The target, an MPN domain-containing protein from Gammaproteobacteria: MNDSVPLSFSSPSAPYTVTLEATVLSKMVSDCTRAGAHETGGILIGNYSSDGSIALISEITSHPKDSISSSVTFQRGIIGLKELLAARWDEGFHYVGEWHYHPGGSPEPSGPDIHAMRSIATNAKYSCREPILIILGGRPPREVKLSVTVFQANRPSVRLNPFYYL

The starting design, an 84-residue minibinder: SFEKFREVLYDLASDEDKEIAKVALEVLKIMEEFSDNETLAKIFMSGIYNIARKRLEKGELSEKLKSKIEKLIKVFEEILKEDQ

The site combined the target's N-terminal stretch around Val5 and Leu7, a helix running through Ala22, Leu25 and Val29, the region around Arg142 and Val144, and a C-terminal loop bearing Tyr164. Structures and outcomes alike were computed, not measured by experiment. Each step made replacements in the template, the best binder so far.

## Step 1: Ile43Trp, Phe44Glu

Ile43 grazed the target's Leu7, Phe9, Leu25 and Leu146, while Phe44 rested against Leu7, Ala22 and Leu25. Predicted binding deteriorated sharply, and no reliable pose emerged. Burying glutamate's charge in this greasy patch was probably costly, though tryptophan's bulk may have contributed.

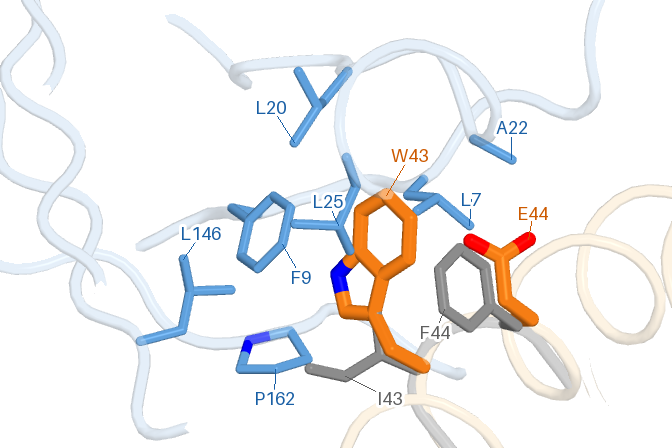
Ile43Trp and Phe44Glu laid onto the template's pose near target Leu7, Ala22 and Leu25, with old side chains gray, new ones orange and target residues blue. These views use one predicted model apiece and draw its polar contacts as dashes; some don't hold up in repeat predictions, and the text doesn't count them.

## Step 2: Val23Ala, Gly47Tyr, Glu57Gln

Val23 touched the target's Val5, Gly47 skimmed Val5, Pro6 and Leu7, and Glu57 had no steady partner. For modelled binding, the combination was severely detrimental. The binder found no convincing placement, perhaps because a ring could not fit where glycine had been.

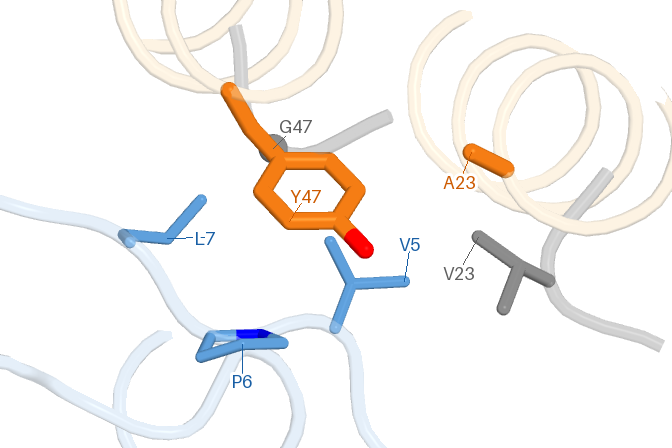
Gly47Tyr and Val23Ala beside target Val5, Pro6 and Leu7.

## Step 3: Val23Glu, Leu40Ile

Val23 lay against the target's Val5, and Leu40 against Leu25, Val29 and Val144. Predicted affinity worsened greatly, leaving the pose uncertain. Either a charge beside valine or isoleucine's different branching could have disturbed the nonpolar fit.

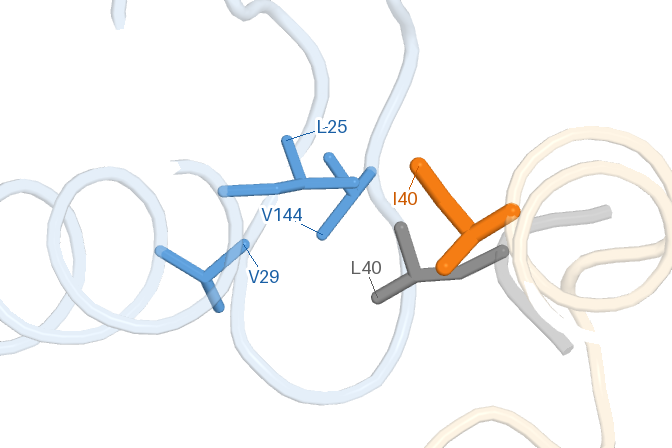
Leu40Ile with target Leu25, Val29 and Val144.

## Step 4: Lys42Trp, Phe76Ile

Lys42 made no lasting contact, whereas Phe76 leaned on the target's Tyr164. Computed binding fell far below the template's. No dependable pose remained to examine, but losing an aromatic partner for Tyr164 was one plausible cause.

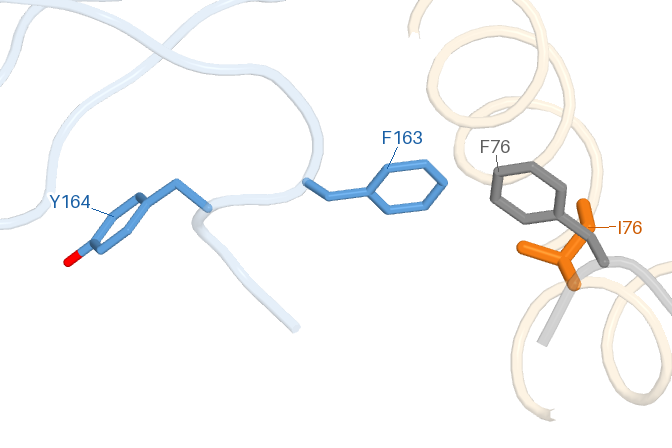
Phe76Ile near target Phe163 and Tyr164.

## Step 5: Glu26Asp, Phe34Gln, Phe76Ile

Glu26 hydrogen-bonded to the target's Ser4 and Val5 backbone, Phe34 covered Ser26 and Val29, and Phe76 met Tyr164. These replacements were strongly detrimental to predicted binding, with no trustworthy pose. Removing both rings may have stripped away too much hydrophobic surface.

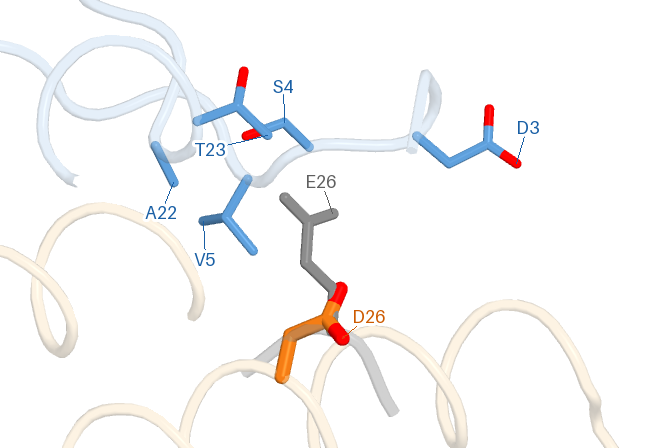
Glu26Asp near target Asp3, Ser4 and Val5.

## Step 6: Glu33Pro, Leu40Glu

Glu33 brushed the target's Ser30, and Leu40 sat among Leu25, Val29 and Val144. Expected affinity dropped steeply, and the complex was poorly defined. Proline could have disrupted the binder's helix, while glutamate was ill-suited to nonpolar neighbours.

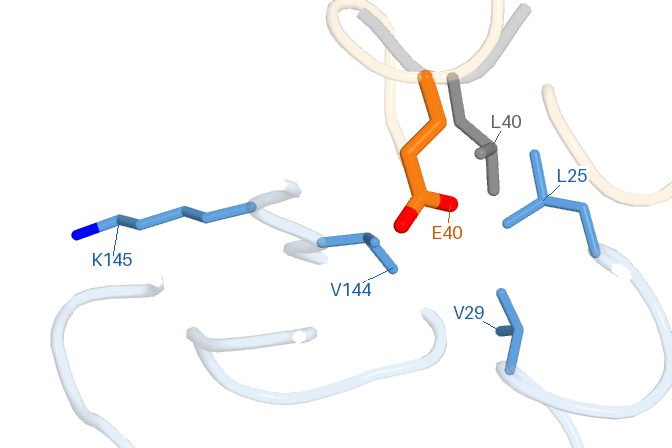
Leu40Glu laid onto the template's pose near target Leu25, Val29 and Val144.

## Step 7: Glu26Leu, Asp36Glu, Arg53Tyr

Glu26 held the target's Ser4 and Val5, while Asp36 and Arg53 only grazed Arg142 and Tyr165, respectively. Predicted binding improved, and this variant became the template.

Leu26 packed against the target's Val5 and Thr23, and the binder's Ile51 also reached Val5. Glu36 remained marginal and Tyr53 lacked a steady partner. Nonpolar packing around Val5 may have outweighed the lost hydrogen bonds, though no replacement was tested alone.

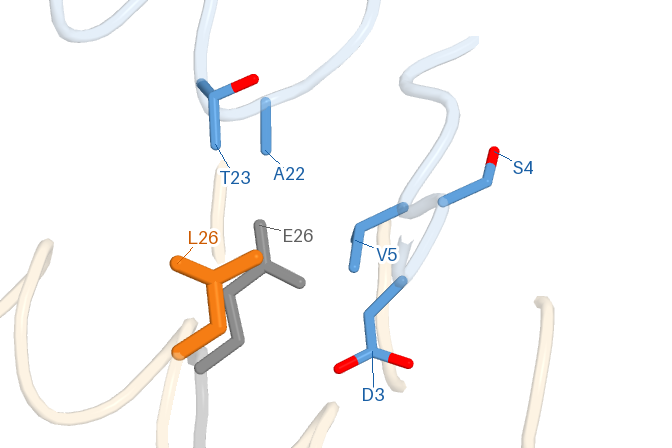
Glu26Leu with target Ser4, Val5 and Thr23.

## Step 8: Glu33Arg, Asn50Lys

Glu33 skimmed the target's Ser26 and Ser30. Asn50 touched Tyr165 and hydrogen-bonded to its backbone and that of Phe163. As far as modelled binding went, the pair was about neutral, so the template stayed.

Arg33 hydrogen-bonded to both serines and Lys50 to the target's Ser8, but the backbone bonds disappeared, as did binder Tyr49's contact with Tyr164. Gains and losses apparently cancelled.

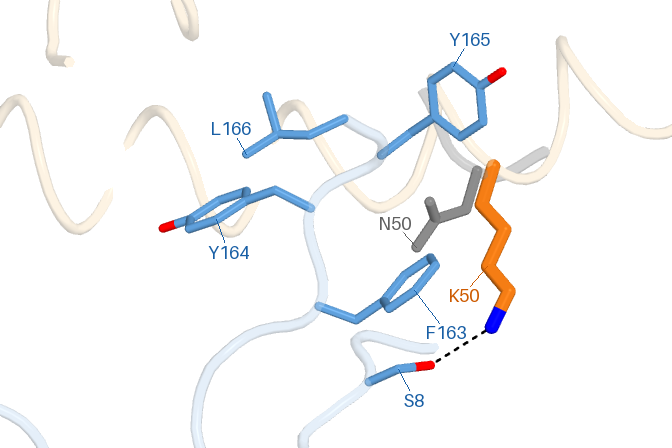
Asn50Lys with target Ser8, Phe163 and Tyr165.

## Step 9: Leu26Phe, Glu36Lys

Leu26 rested on the target's Val5 and Thr23, and Glu36 hovered near Arg142. Predicted affinity worsened. Phe26 added the target's Ala22 to its contacts, but the binder's Ile30 lost it. Lys36 put positive charge close to Arg142, making repulsion a likely contributor.

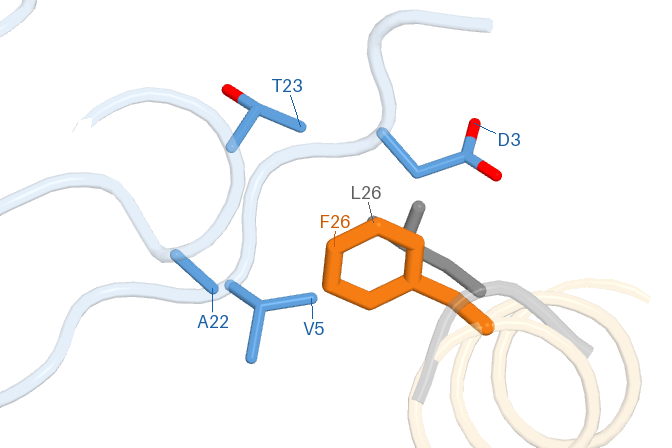
Leu26Phe beside target Val5, Ala22 and Thr23.

## Step 10: Ile30Lys, Leu65Phe

Ile30 packed against the target's Ala22 and Ser26, while Leu65 had no regular contact. Computed binding deteriorated. Lys30 hydrogen-bonded to Ser26 but gave up the packing, and the binder's Leu26, Phe34 and Asn50 also shed contacts. Phe65 stayed off the interface. A polar tip seemed a poor exchange for hydrophobic cover.

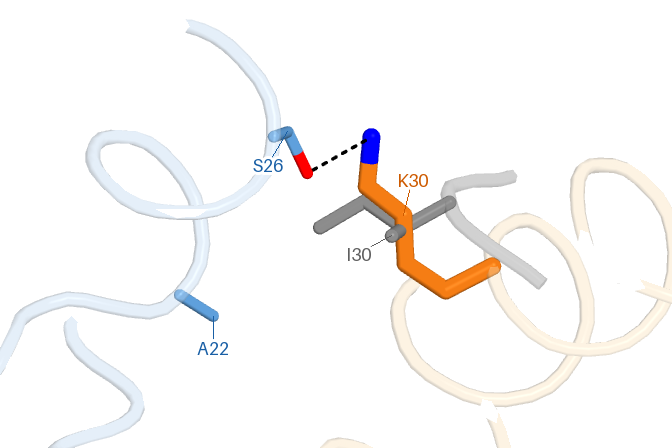
Ile30Lys with target Ala22 and Ser26.

## Step 11: Val23Pro, Ile30Tyr

Val23 met the target's Val5, and Ile30 its Ala22 and Ser26. The pair was beneficial for predicted binding and was carried forward.

Tyr30 spanned the target's Ala22, Thr23 and Ser26, although Leu26 let go of Thr23. Pro23 made only glancing contact, while the binder's Lys22 and Val27 reached Asn2 and Val5, respectively, and Asn37 bonded to the Arg142 backbone. A broad ring plausibly covered the target helix better, but proline may have helped too.

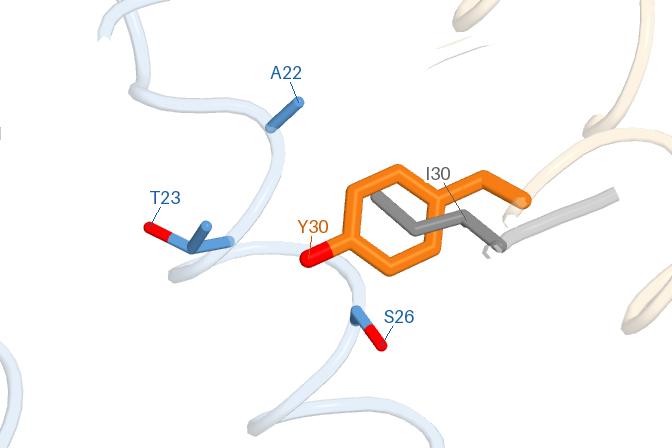
Ile30Tyr with target Ala22, Thr23 and Ser26.

## Step 12: Pro23Ile, Glu36Asp, Ile48Leu, Tyr53Arg

Pro23 and Ile48 lightly touched the target's N-terminal stretch. In this template, Glu36 formed a salt bridge with Arg142 and Tyr53 lay against Tyr165. Modelled affinity worsened greatly.

Ile23 packed against Val5, Leu48 still grazed it, and Arg53 kept contact with Tyr165. However, Asp36 lost the salt bridge, presumably being too short, and the binder's Lys22, Val27 and Tyr30 lost contacts.

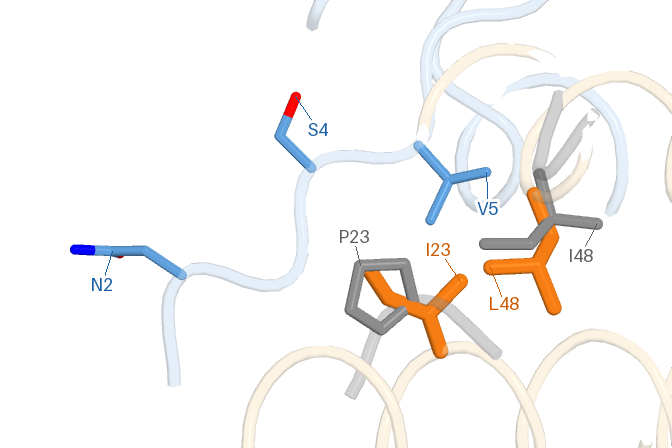
Pro23Ile and Ile48Leu near target Asn2, Ser4 and Val5.

## Step 13: Pro23Leu, Asn37Val, Ile51Leu, Glu57Phe

Pro23 brushed the target's N-terminal stretch, Asn37 bonded to the Arg142 backbone, Ile51 touched Val5, and Glu57 had no stable partner. Predicted binding deteriorated badly, without a credible pose. Valine's side chain could not supply asparagine's hydrogen bond, one possible cause among several.

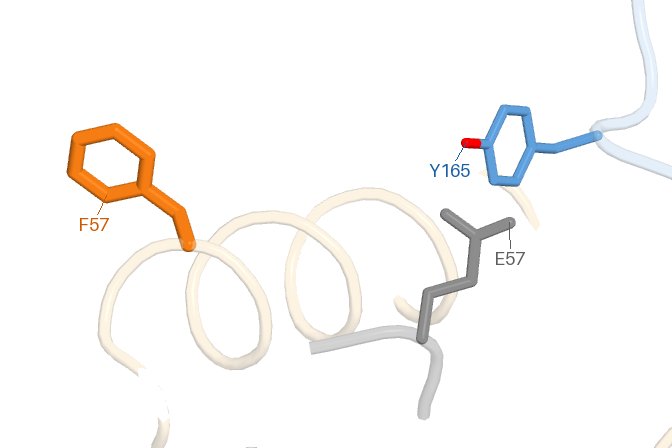
Glu57Phe laid onto the template's pose near target Tyr165.

## Step 14: Ile43Tyr, Lys58Arg, Glu77Lys, Glu82Ala

Ile43 contacted the target's Leu7 and Pro162, and Glu77 its Leu166. Lys58 and Glu82 had no steady partners. For computed binding the set was beneficial, and it became the template.

Tyr43 gave up Leu7 but reached the target's Phe9, Leu25, Leu146 and Pro162. Lys77 only skimmed Leu166, while Arg58 and Ala82 stayed uninvolved. Better filling of the hydrophobic pocket was the likeliest explanation, though it was not isolated.

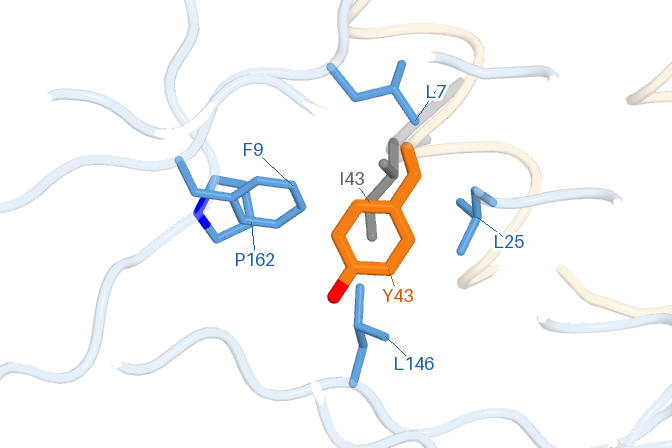
Ile43Tyr among target Phe9, Leu25, Leu146 and Pro162.

## Step 15: Glu36Ala, Ile51Gln, Phe76Tyr, Leu80Arg

Glu36 paired with the target's Arg142, Ile51 touched Val5, and Phe76 and Leu80 met Tyr164. Expected affinity plunged, and no pose was well supported. Removing the salt bridge while making nonpolar contacts more polar probably weakened several anchors together.

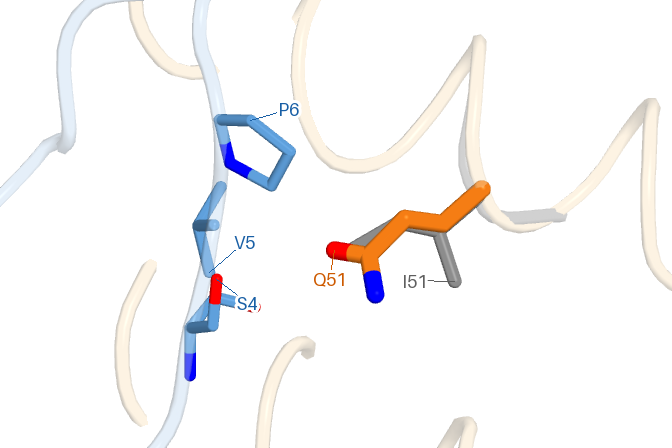
Ile51Gln laid onto the template's pose near target Ser4, Val5 and Pro6.

## Step 16: Asn37Ser, Leu40Ile, Gly47Arg, Leu80Val

Asn37 bonded to the target's backbone at Pro141 and Arg142. Leu40 contacted Leu25, Val29 and Val144, Gly47 skimmed Val5 through Leu7, and Leu80 touched Tyr164. Predicted binding deteriorated sharply.

Ser37 lost the backbone bonds, Ile40 lost Val29, and Val80 kept Tyr164. Arg47 lay along the target from Val5 to Ser8 and bonded to the Pro6 backbone, yet the binder's Val27 and Tyr30 lost contacts. Arginine's bulk may have shifted the binder out of its fit.

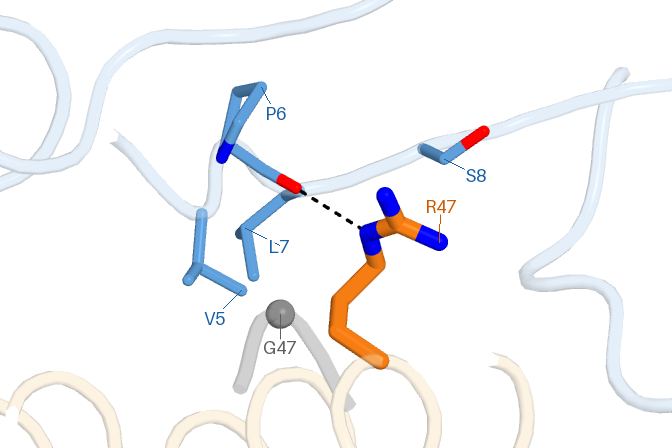
Gly47Arg along target Val5, Pro6, Leu7 and Ser8.

## Step 17: Tyr43Asn, Leu80Lys

Tyr43 sat among the target's Phe9, Leu25, Leu146 and Pro162, and Leu80 against Tyr164. The pair was heavily detrimental to modelled binding and left the pose unresolved. Small, polar asparagine probably underfilled the pocket, while lysine put charge at a nonpolar contact.

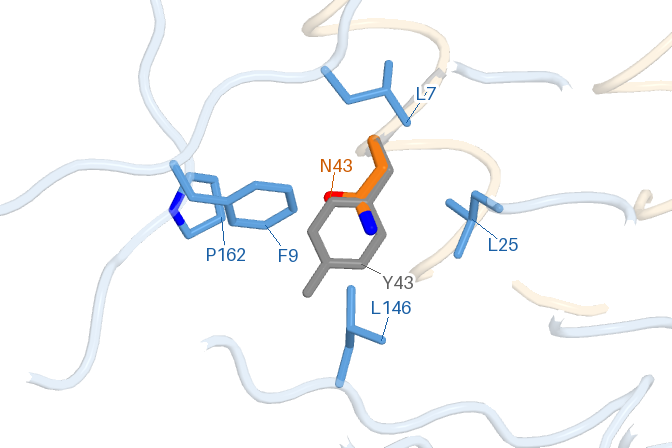
Tyr43Asn laid onto the template's pose near target Phe9, Leu25, Leu146 and Pro162.

## What the predictions favor

The best design came from step 14 and retained the replacements of steps 7 and 11. It was predicted to bind far better than the start, with a confidently modelled interface.

Its sequence: SFEKFREVLYDLASDEDKEIAKPALLVLKYMEEFSENETLAKYFMSGIYNIAYKRLERGELSEKLKSKIEKLIKVFKEILKADQ

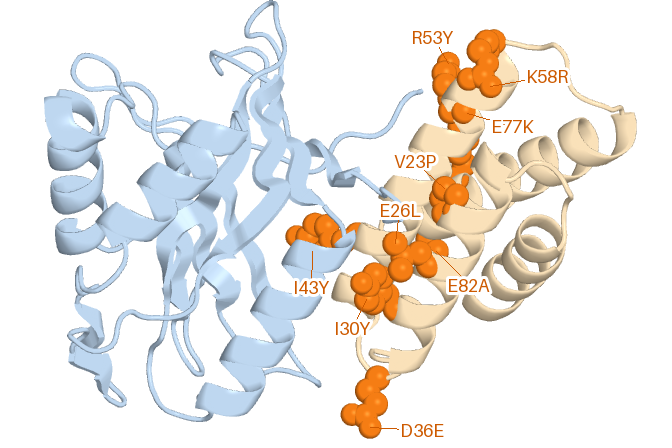
The final complex, with the target pale blue, the binder pale orange and side chains differing from the start as orange spheres.

The predictions favored a hydrophobic centre, with binder Leu40, Tyr43 and Phe44 surrounding the target's Leu25, and the rings of Tyr30 and Phe34 covering its helix. On the flanks, aliphatic Leu26, Val27 and Ile51 held the target's Val5, while Tyr49, Tyr53, Phe76 and Leu80 gathered around its C-terminal tyrosines.

The favored polar residues had specific partners: Glu36 was acidic and long enough to reach the target's Arg142, and Asn37 and Asn50 bonded to target backbone, although Asn50 was replaceable alongside Glu33Arg.

Because replacements came in groups, individual preferences remained inferences. Still, the predictions argued against charged or small polar residues at the hydrophobic anchors, positive charge facing Arg142, branching near the backbone at binder position 40, and bulk in place of Gly47.